Tuning a minibinder against a DUF3861 protein

The target is a DUF3861 domain-containing protein from Sphingomonadaceae: MPHRYRVTVEPLDAENTAAPLVFETANHDELFSIVERIRAKAIVPDDEAASFAIGLKLFTETMLHHRNHPLFANLAPHIGTFMKKLKATPVEES

The starting design is a 63-residue minibinder: MSEEIRRVMEELKRRAEEEGQSMAREIYEMMLEEMERTSDEAELDRRLARIIEEYMPLSWDYD

This is the structural model for those sequences.
């Protein structure tokens, strides 16, 4: 069964009065564990790990489901290579 | 021949579902759908290989 989430994007700038964007999404992976796995690899600063991991997983879920659209089909081999390298990056032990 | 490969793929999908490997299950489903849509054997082989190479790495079911 896929993992289900509600995502809320809330503007923090005082000048931006837009209402929060709220949507539900499903992902094949449990996202919080992926965030921590990516944080442990230290490819980006700790305070960027969540945005990187969540962005990556939400984007690749869409790419998977729309793989026949030329935009995604042309990108997929490069993302596949990126994912292999990302997952092969060792965890930092500190 | 095609039917035998289909049965193997359905078994792989079923095992992935039983083991909680939801991405692998989805990818096997994609491959089964491609087998329904593509009758040319050489083209089918190429498309299945692309799915494995390009999309299986998206699965974090395997570290």
């Amino acid at each position: 069964m896929p993992h289900r989430y509600r995502v809320t994007v809330e503007p923090l700038d005082a000048e931006n009065t837009a209402a929060p964007l709220v949507f539900e999404t499903a992902n094949h992976d449990e996202l919080f564990s992926i965030v921590e796995r990516i944080r442990a690899k230290a490819i980006v600063p700790d305070d960027e790990a969540a945005s990187f991991a969540i962005g990556l997983k939400l984007f690749t879920e869409t790419m998977l489901h729309h793989r026949n659209h030329p935009l995604f089909a042309n990108l997929a081999p490069h993302i596949g290579t990126f994912m292999k390298k990302l997952k092969a990056t060792p965890v930092e032990e500190s | 021949m095609s039917e035998e490969i289909r049965r193997v793929m359905e078994e792989l999908k079923r095992r992935a579902e039983e083991e909680g490997q939801s991405m692998a299950r989805e990818i096997y489903e994609m491959m089964l759908e491609e087998m329904e849509r593509t009758s040319d054997e050489a083209e089918l082989d190429r498309r299945l290989a692309r799915i494995i190479e390009e999309y299986m790495p998206l699965s974090w079911d395997y570290d």

The target site is mostly helical. It offers nonpolar side chains such as I34, M63, L64 and M83, basic ones such as R37, R67, K84 and K87, and a loop carrying H28 and D29. The binder meets it with its second helix, third helix and C-terminal tail. All structures and binding effects here are computed, and only experiments could confirm them. Each candidate is built on and compared with the current lead, initially the starting design.

What does M23I do in the binder's second helix? Prediction: the modelled interaction stays about the same. Branched isoleucine rests against target H28 and L64 as methionine does, suggesting some freedom in hydrophobic shape here. Nearby, binder E26 moves from target H28 to L64. The substitution is not kept.

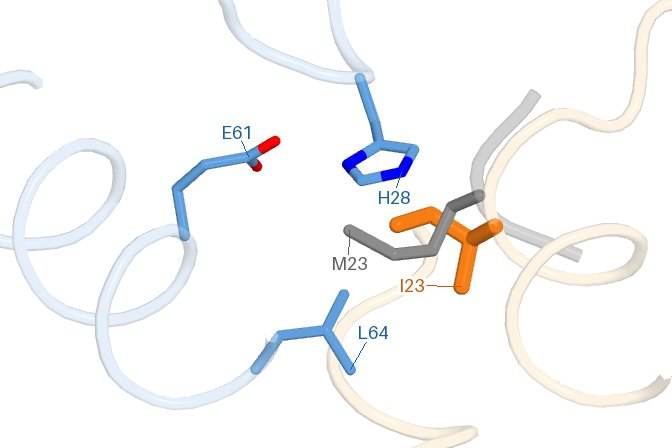
M23I beside target H28, E61 and L64, with the old side chain gray, the new one orange and target residues blue. Throughout, dashed lines are the polar contacts of just the one model drawn; the discussion ignores those that don't recur across predictions.

How does M30L in the second helix fare with Y55K in the third? Prediction: the pair is expected to diminish binding and is dropped. Both original residues lie against target L64 and R67, and the tyrosine also reaches A76. The candidate cannot be placed reliably. Lysine may be unwelcome beside a nonpolar patch and an arginine, but either substitution could be responsible.

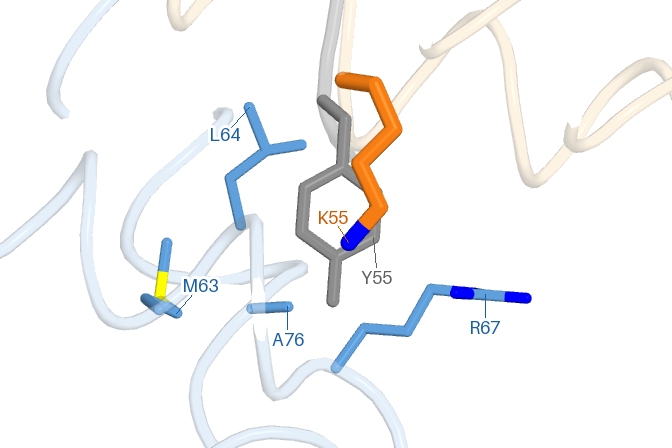
Y55K with target M63, L64, R67 and A76.

What if the second helix takes two leucines, M23L and E26L? Prediction: modelled binding is essentially unchanged. Binder L23 keeps the contacts with target H28 and L64. L26, whose side chain cannot hydrogen bond, leaves H28 for L64, perhaps trading a polar contact for a comparable hydrophobic one. The starting design remains the current lead.

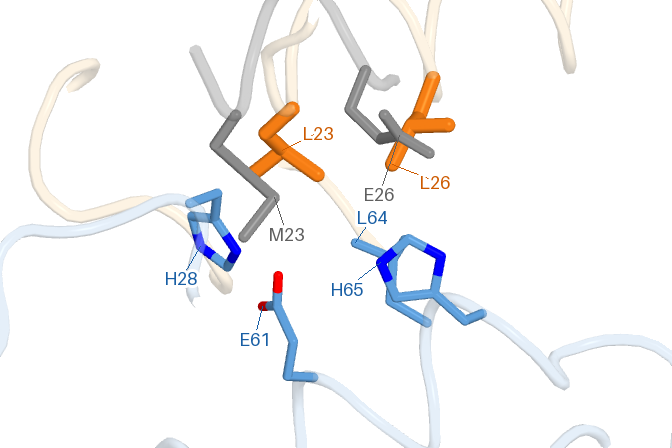
M23L and E26L near target H28, E61, L64 and H65.

What follows from P57Q, near the end of the third helix? Prediction: this candidate is expected to be a weaker binder and is set aside. The proline sits against target G80 and K84, with a backbone hydrogen bond to K87. No dependable arrangement emerges for glutamine, though a long polar side chain plausibly fits poorly so close to the target helix.

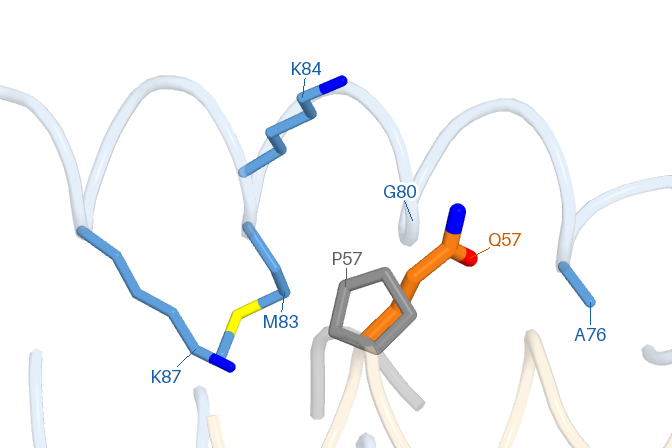
P57Q with target A76, G80, M83, K84 and K87.

How about E53Y and L58K, both in the third helix? Prediction: the modelled interaction gets much weaker, and neither is kept. Binder E53 forms a salt bridge with target K84, while L58 nestles against target T60 and M63. The new contacts are uncertain, but tyrosine cannot make that salt bridge, and lysine brings charge to a largely nonpolar surface. Both may contribute.

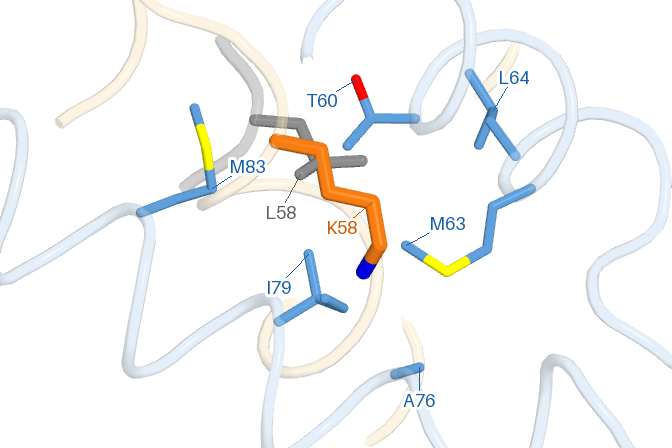
L58K among target T60, M63, L64, A76, I79 and M83.

What does W60V do in the tail? Prediction: it is expected to diminish binding sharply and is discarded. The tryptophan spreads across target I34, I38, M83 and L86, also touching D29, R37 and K87. The valine candidate has no trustworthy bound structure, but such a short side chain probably leaves much of this hydrophobic pocket empty.

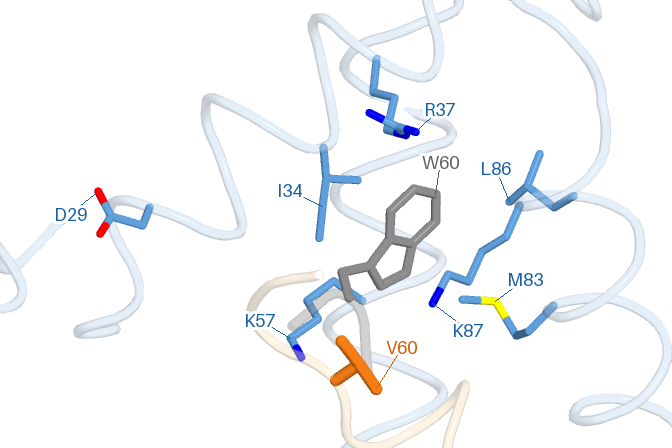
W60V with target D29, I34, R37, K57, M83, L86 and K87.

What happens with L58R alone, at the end of the third helix? Prediction: the substitution is expected to be harmful, so leucine stays. Besides touching target T60 and M63, the leucine hydrogen bonds through its backbone to target K57. Where arginine would settle is unclear. Together with the lysine candidate, this suggests that the spot disfavors a long, positively charged side chain.

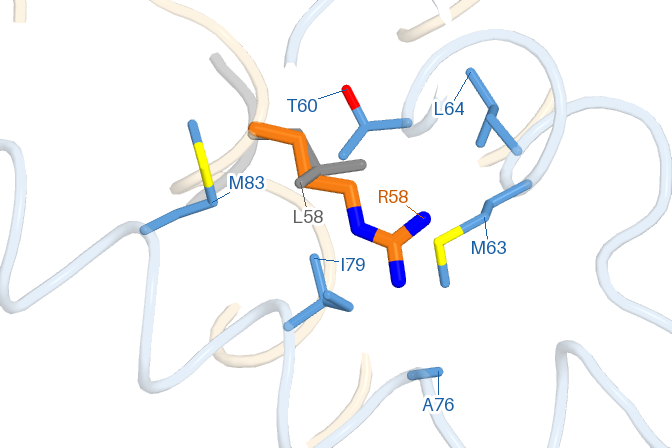
L58R among target T60, M63, L64, A76, I79 and M83.

How does the tail respond to D61E? Prediction: the modelled interaction gets stronger, and this candidate becomes the current lead. Both acids sit near the like charge of target D29, but the glutamate adds a backbone hydrogen bond to it. Its extra length may let the tail settle more comfortably. Elsewhere, binder S22 gains a hydrogen bond to target H28, binder E26 meets target L64, and binder E33 forms a salt bridge with target R67.

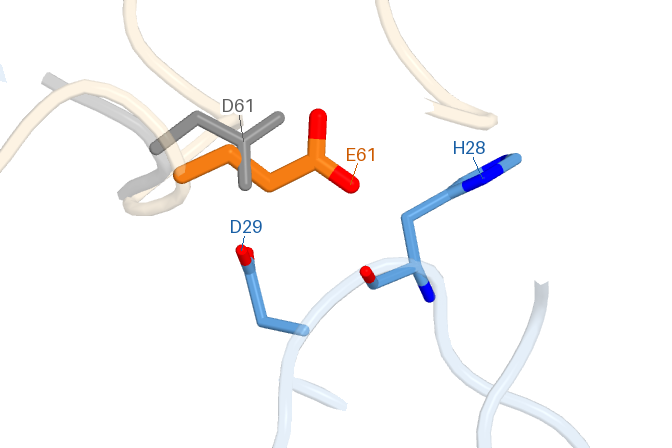
D61E beside target H28 and D29.

What about E33D in the second helix? Prediction: a weaker binder is expected, so E33 is retained. Aspartate has the same charge but is one carbon shorter, and the salt bridge with target R67 fades to a glancing contact. Reach therefore seems to matter here. Binder S22 also loses a hydrogen bond to target H28.

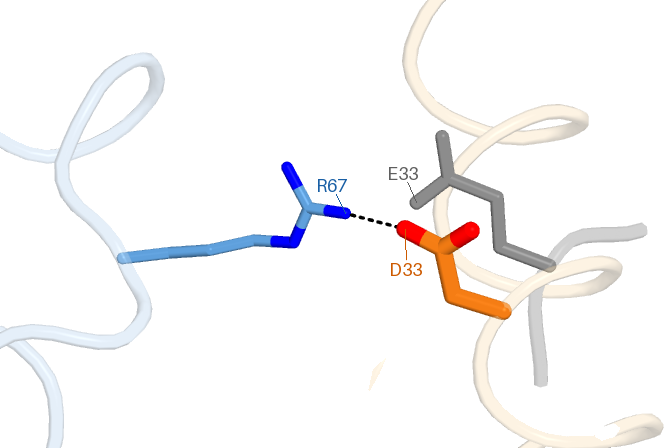
E33D with target R67.

What comes of pairing E26T in the second helix with W60L in the tail? Prediction: the pair is expected to be harmless, though it is not adopted. Threonine preserves the hydrogen bond to target H28 and the contacts with H28 and L64. Leucine no longer leans on target D29, R37 or I38, but still covers I34, M83 and L86 and adds a backbone hydrogen bond to R37. It may reach into the pocket better than valine, although new hydrogen bonds from the tail to target D29 and E30 could also compensate.

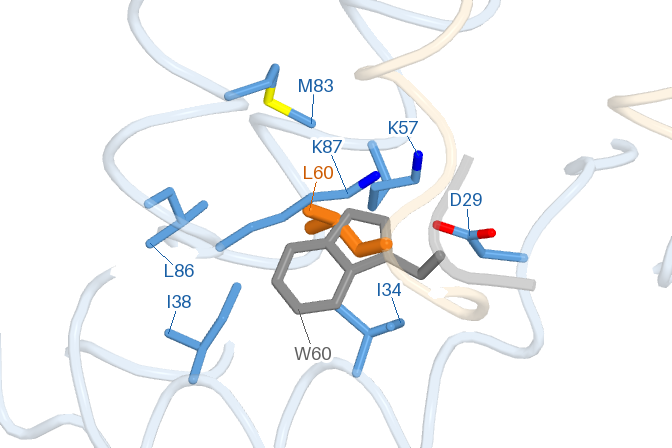
W60L with target D29, I34, I38, K57, M83, L86 and K87.

How do M23F in the second helix and E54N in the third fare together? Prediction: they are expected to boost binding, and both join D61E in the current lead. Their partners are unchanged: target H28 and L64 for F23, and target A76 and P77 for N54. An aromatic ring may fit more snugly, or a neutral amide may better suit a nonpolar patch, but the effects cannot be separated. Binder L58 gains a backbone hydrogen bond to target H28 as binder S22 and E26 lose bonds to it, and binder D63 pairs with target R37.

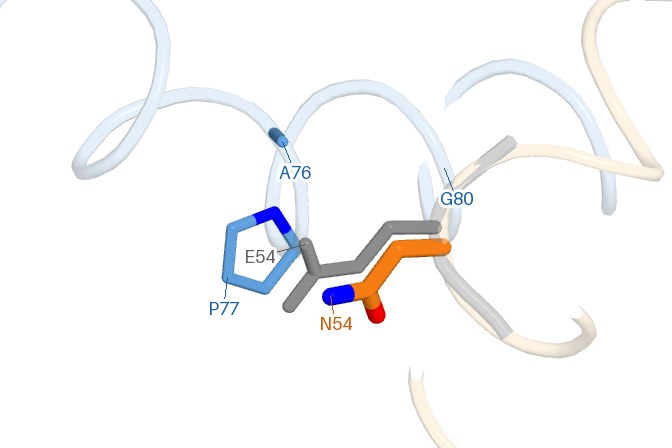
E54N beside target A76, P77 and G80.

What if the second helix takes S22H and F23Y? Prediction: the modelled interaction gets weaker, and the current lead stands. Histidine engages target M1, P2 and H28 where serine hardly makes contact, and tyrosine adds hydrogen bonds to the target's K57 and E61. However, backbone hydrogen bonds vanish from binder G20, L58 and E61 to target M1, H28 and D29, respectively. Those losses, or the cost of burying a hydroxyl group, may outweigh the gains.

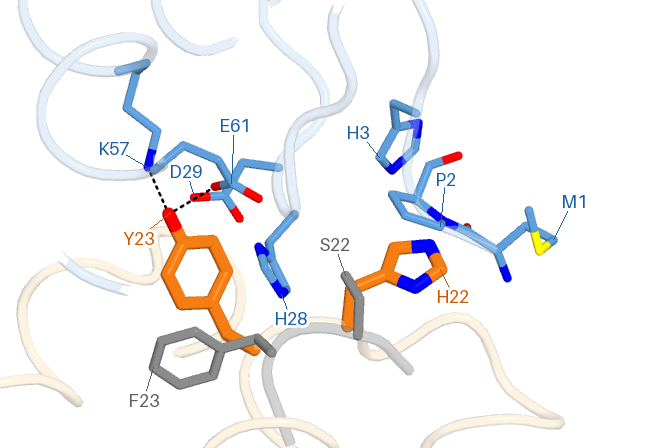
S22H and F23Y with target M1, P2, H3, H28, D29, K57 and E61.

What does P57A do in the third helix? Prediction: modelled binding holds roughly level, and proline stays. Alanine keeps the contact with target K84 and the backbone hydrogen bond to K87, while exchanging G80 for M83. Set beside the glutamine result, this suggests that compactness matters more than the proline ring itself.

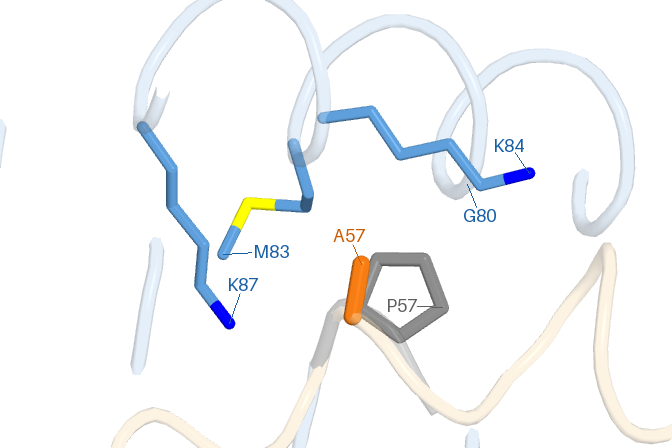
P57A with target G80, M83, K84 and K87.

And M56I, one position earlier? Prediction: the substitution is expected to be harmless, with no gain to carry forward. Methionine and isoleucine both only graze target K87, which may be why exchanging them matters little.

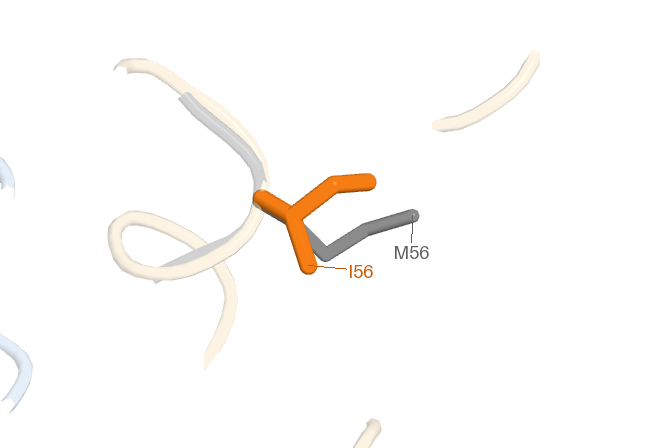
M56I, with no target residue near enough to be drawn.

What is the effect of two charge reversals, E19K in the first helix and E33R in the second? Prediction: the modelled interaction is about as strong as before, and neither is adopted. Binder position 19 loses a faint contact with target M1, and position 33 gives up its salt bridge with target R67. The contacts do not explain why this is tolerated when E33D is not, so a lost bridge is at best a partial account of that earlier result.

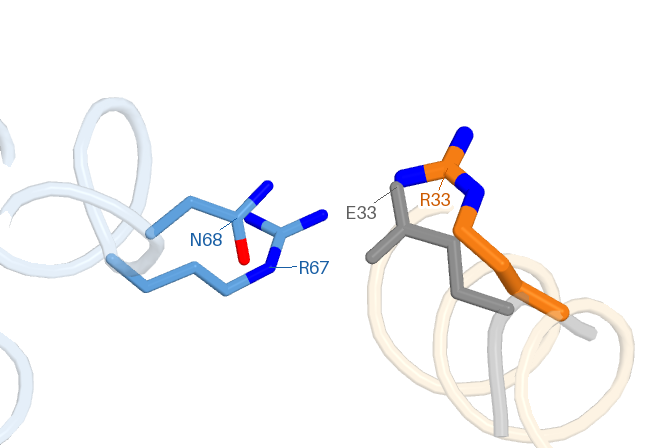
E33R near target R67 and N68.

How does K13R in the first helix combine with N54W in the third? Prediction: this candidate is expected to be a stronger binder and becomes the current lead. Position 13 makes no lasting target contact with either side chain. Tryptophan lies on target A76 and P77 as asparagine does, and aromatic rings often stack well on proline. That is a plausible explanation, though N54W is not tested alone. Binder Y55 and L58 also gain contact with target L64, and binder E34 forms a salt bridge with target R67, while binder D63 loses its bridge to target R37.

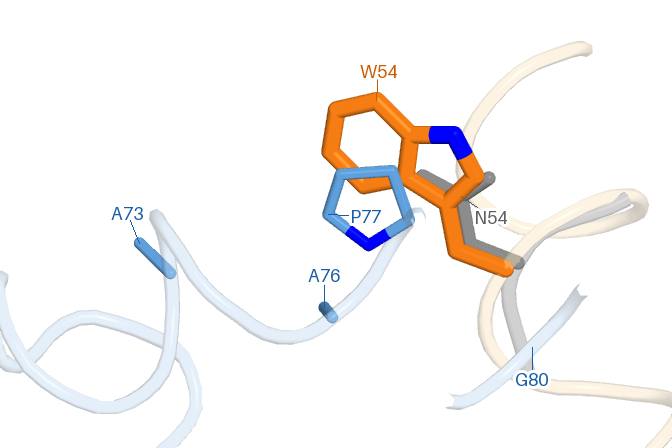
N54W with target A73, A76, P77 and G80.

The best design overall carries K13R, M23F, E54W and D61E relative to the start: MSEEIRRVMEELRRRAEEEGQSFAREIYEMMLEEMERTSDEAELDRRLARIIEWYMPLSWEYD

It is predicted to be a much stronger binder than the starting design, with moderate confidence in the modelled interface.

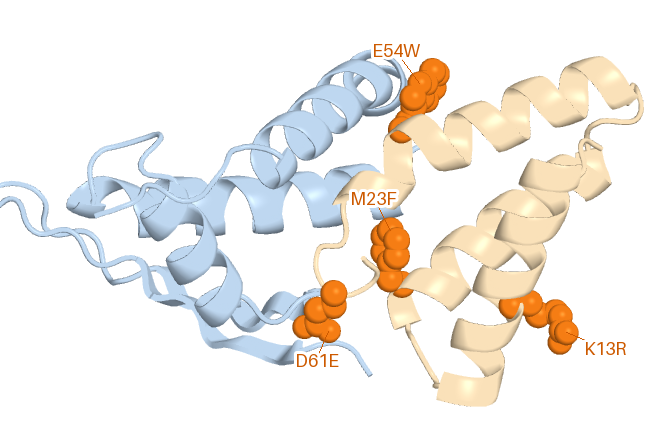
The final complex, with the target pale blue, the binder pale orange and the side chains that differ from the start as orange spheres.

For this target, the predictions favor a hydrophobic core of contacts. Binder L58 covers target T60, M63 and L64, with binder F23, M30 and Y55 also gathered around L64. Binder position 60 appears to need enough hydrophobic reach for the pocket at target I34, M83 and L86: tryptophan serves, as does leucine alongside E26T. Position 57 suits compact proline or alanine. Aromatic rings at 23 and 54 feature in improved candidates, though each arrives with another substitution.

Around that core, the predictions prefer glutamate to aspartate at binder positions 61 and 33. Binder acids pair with target R67, K84 and K87, although the bridge from position 33 appears dispensable. The changes to avoid are positive charge at 58, valine at 60, glutamine at 57, and the pairs M30L with Y55K and S22H with F23Y.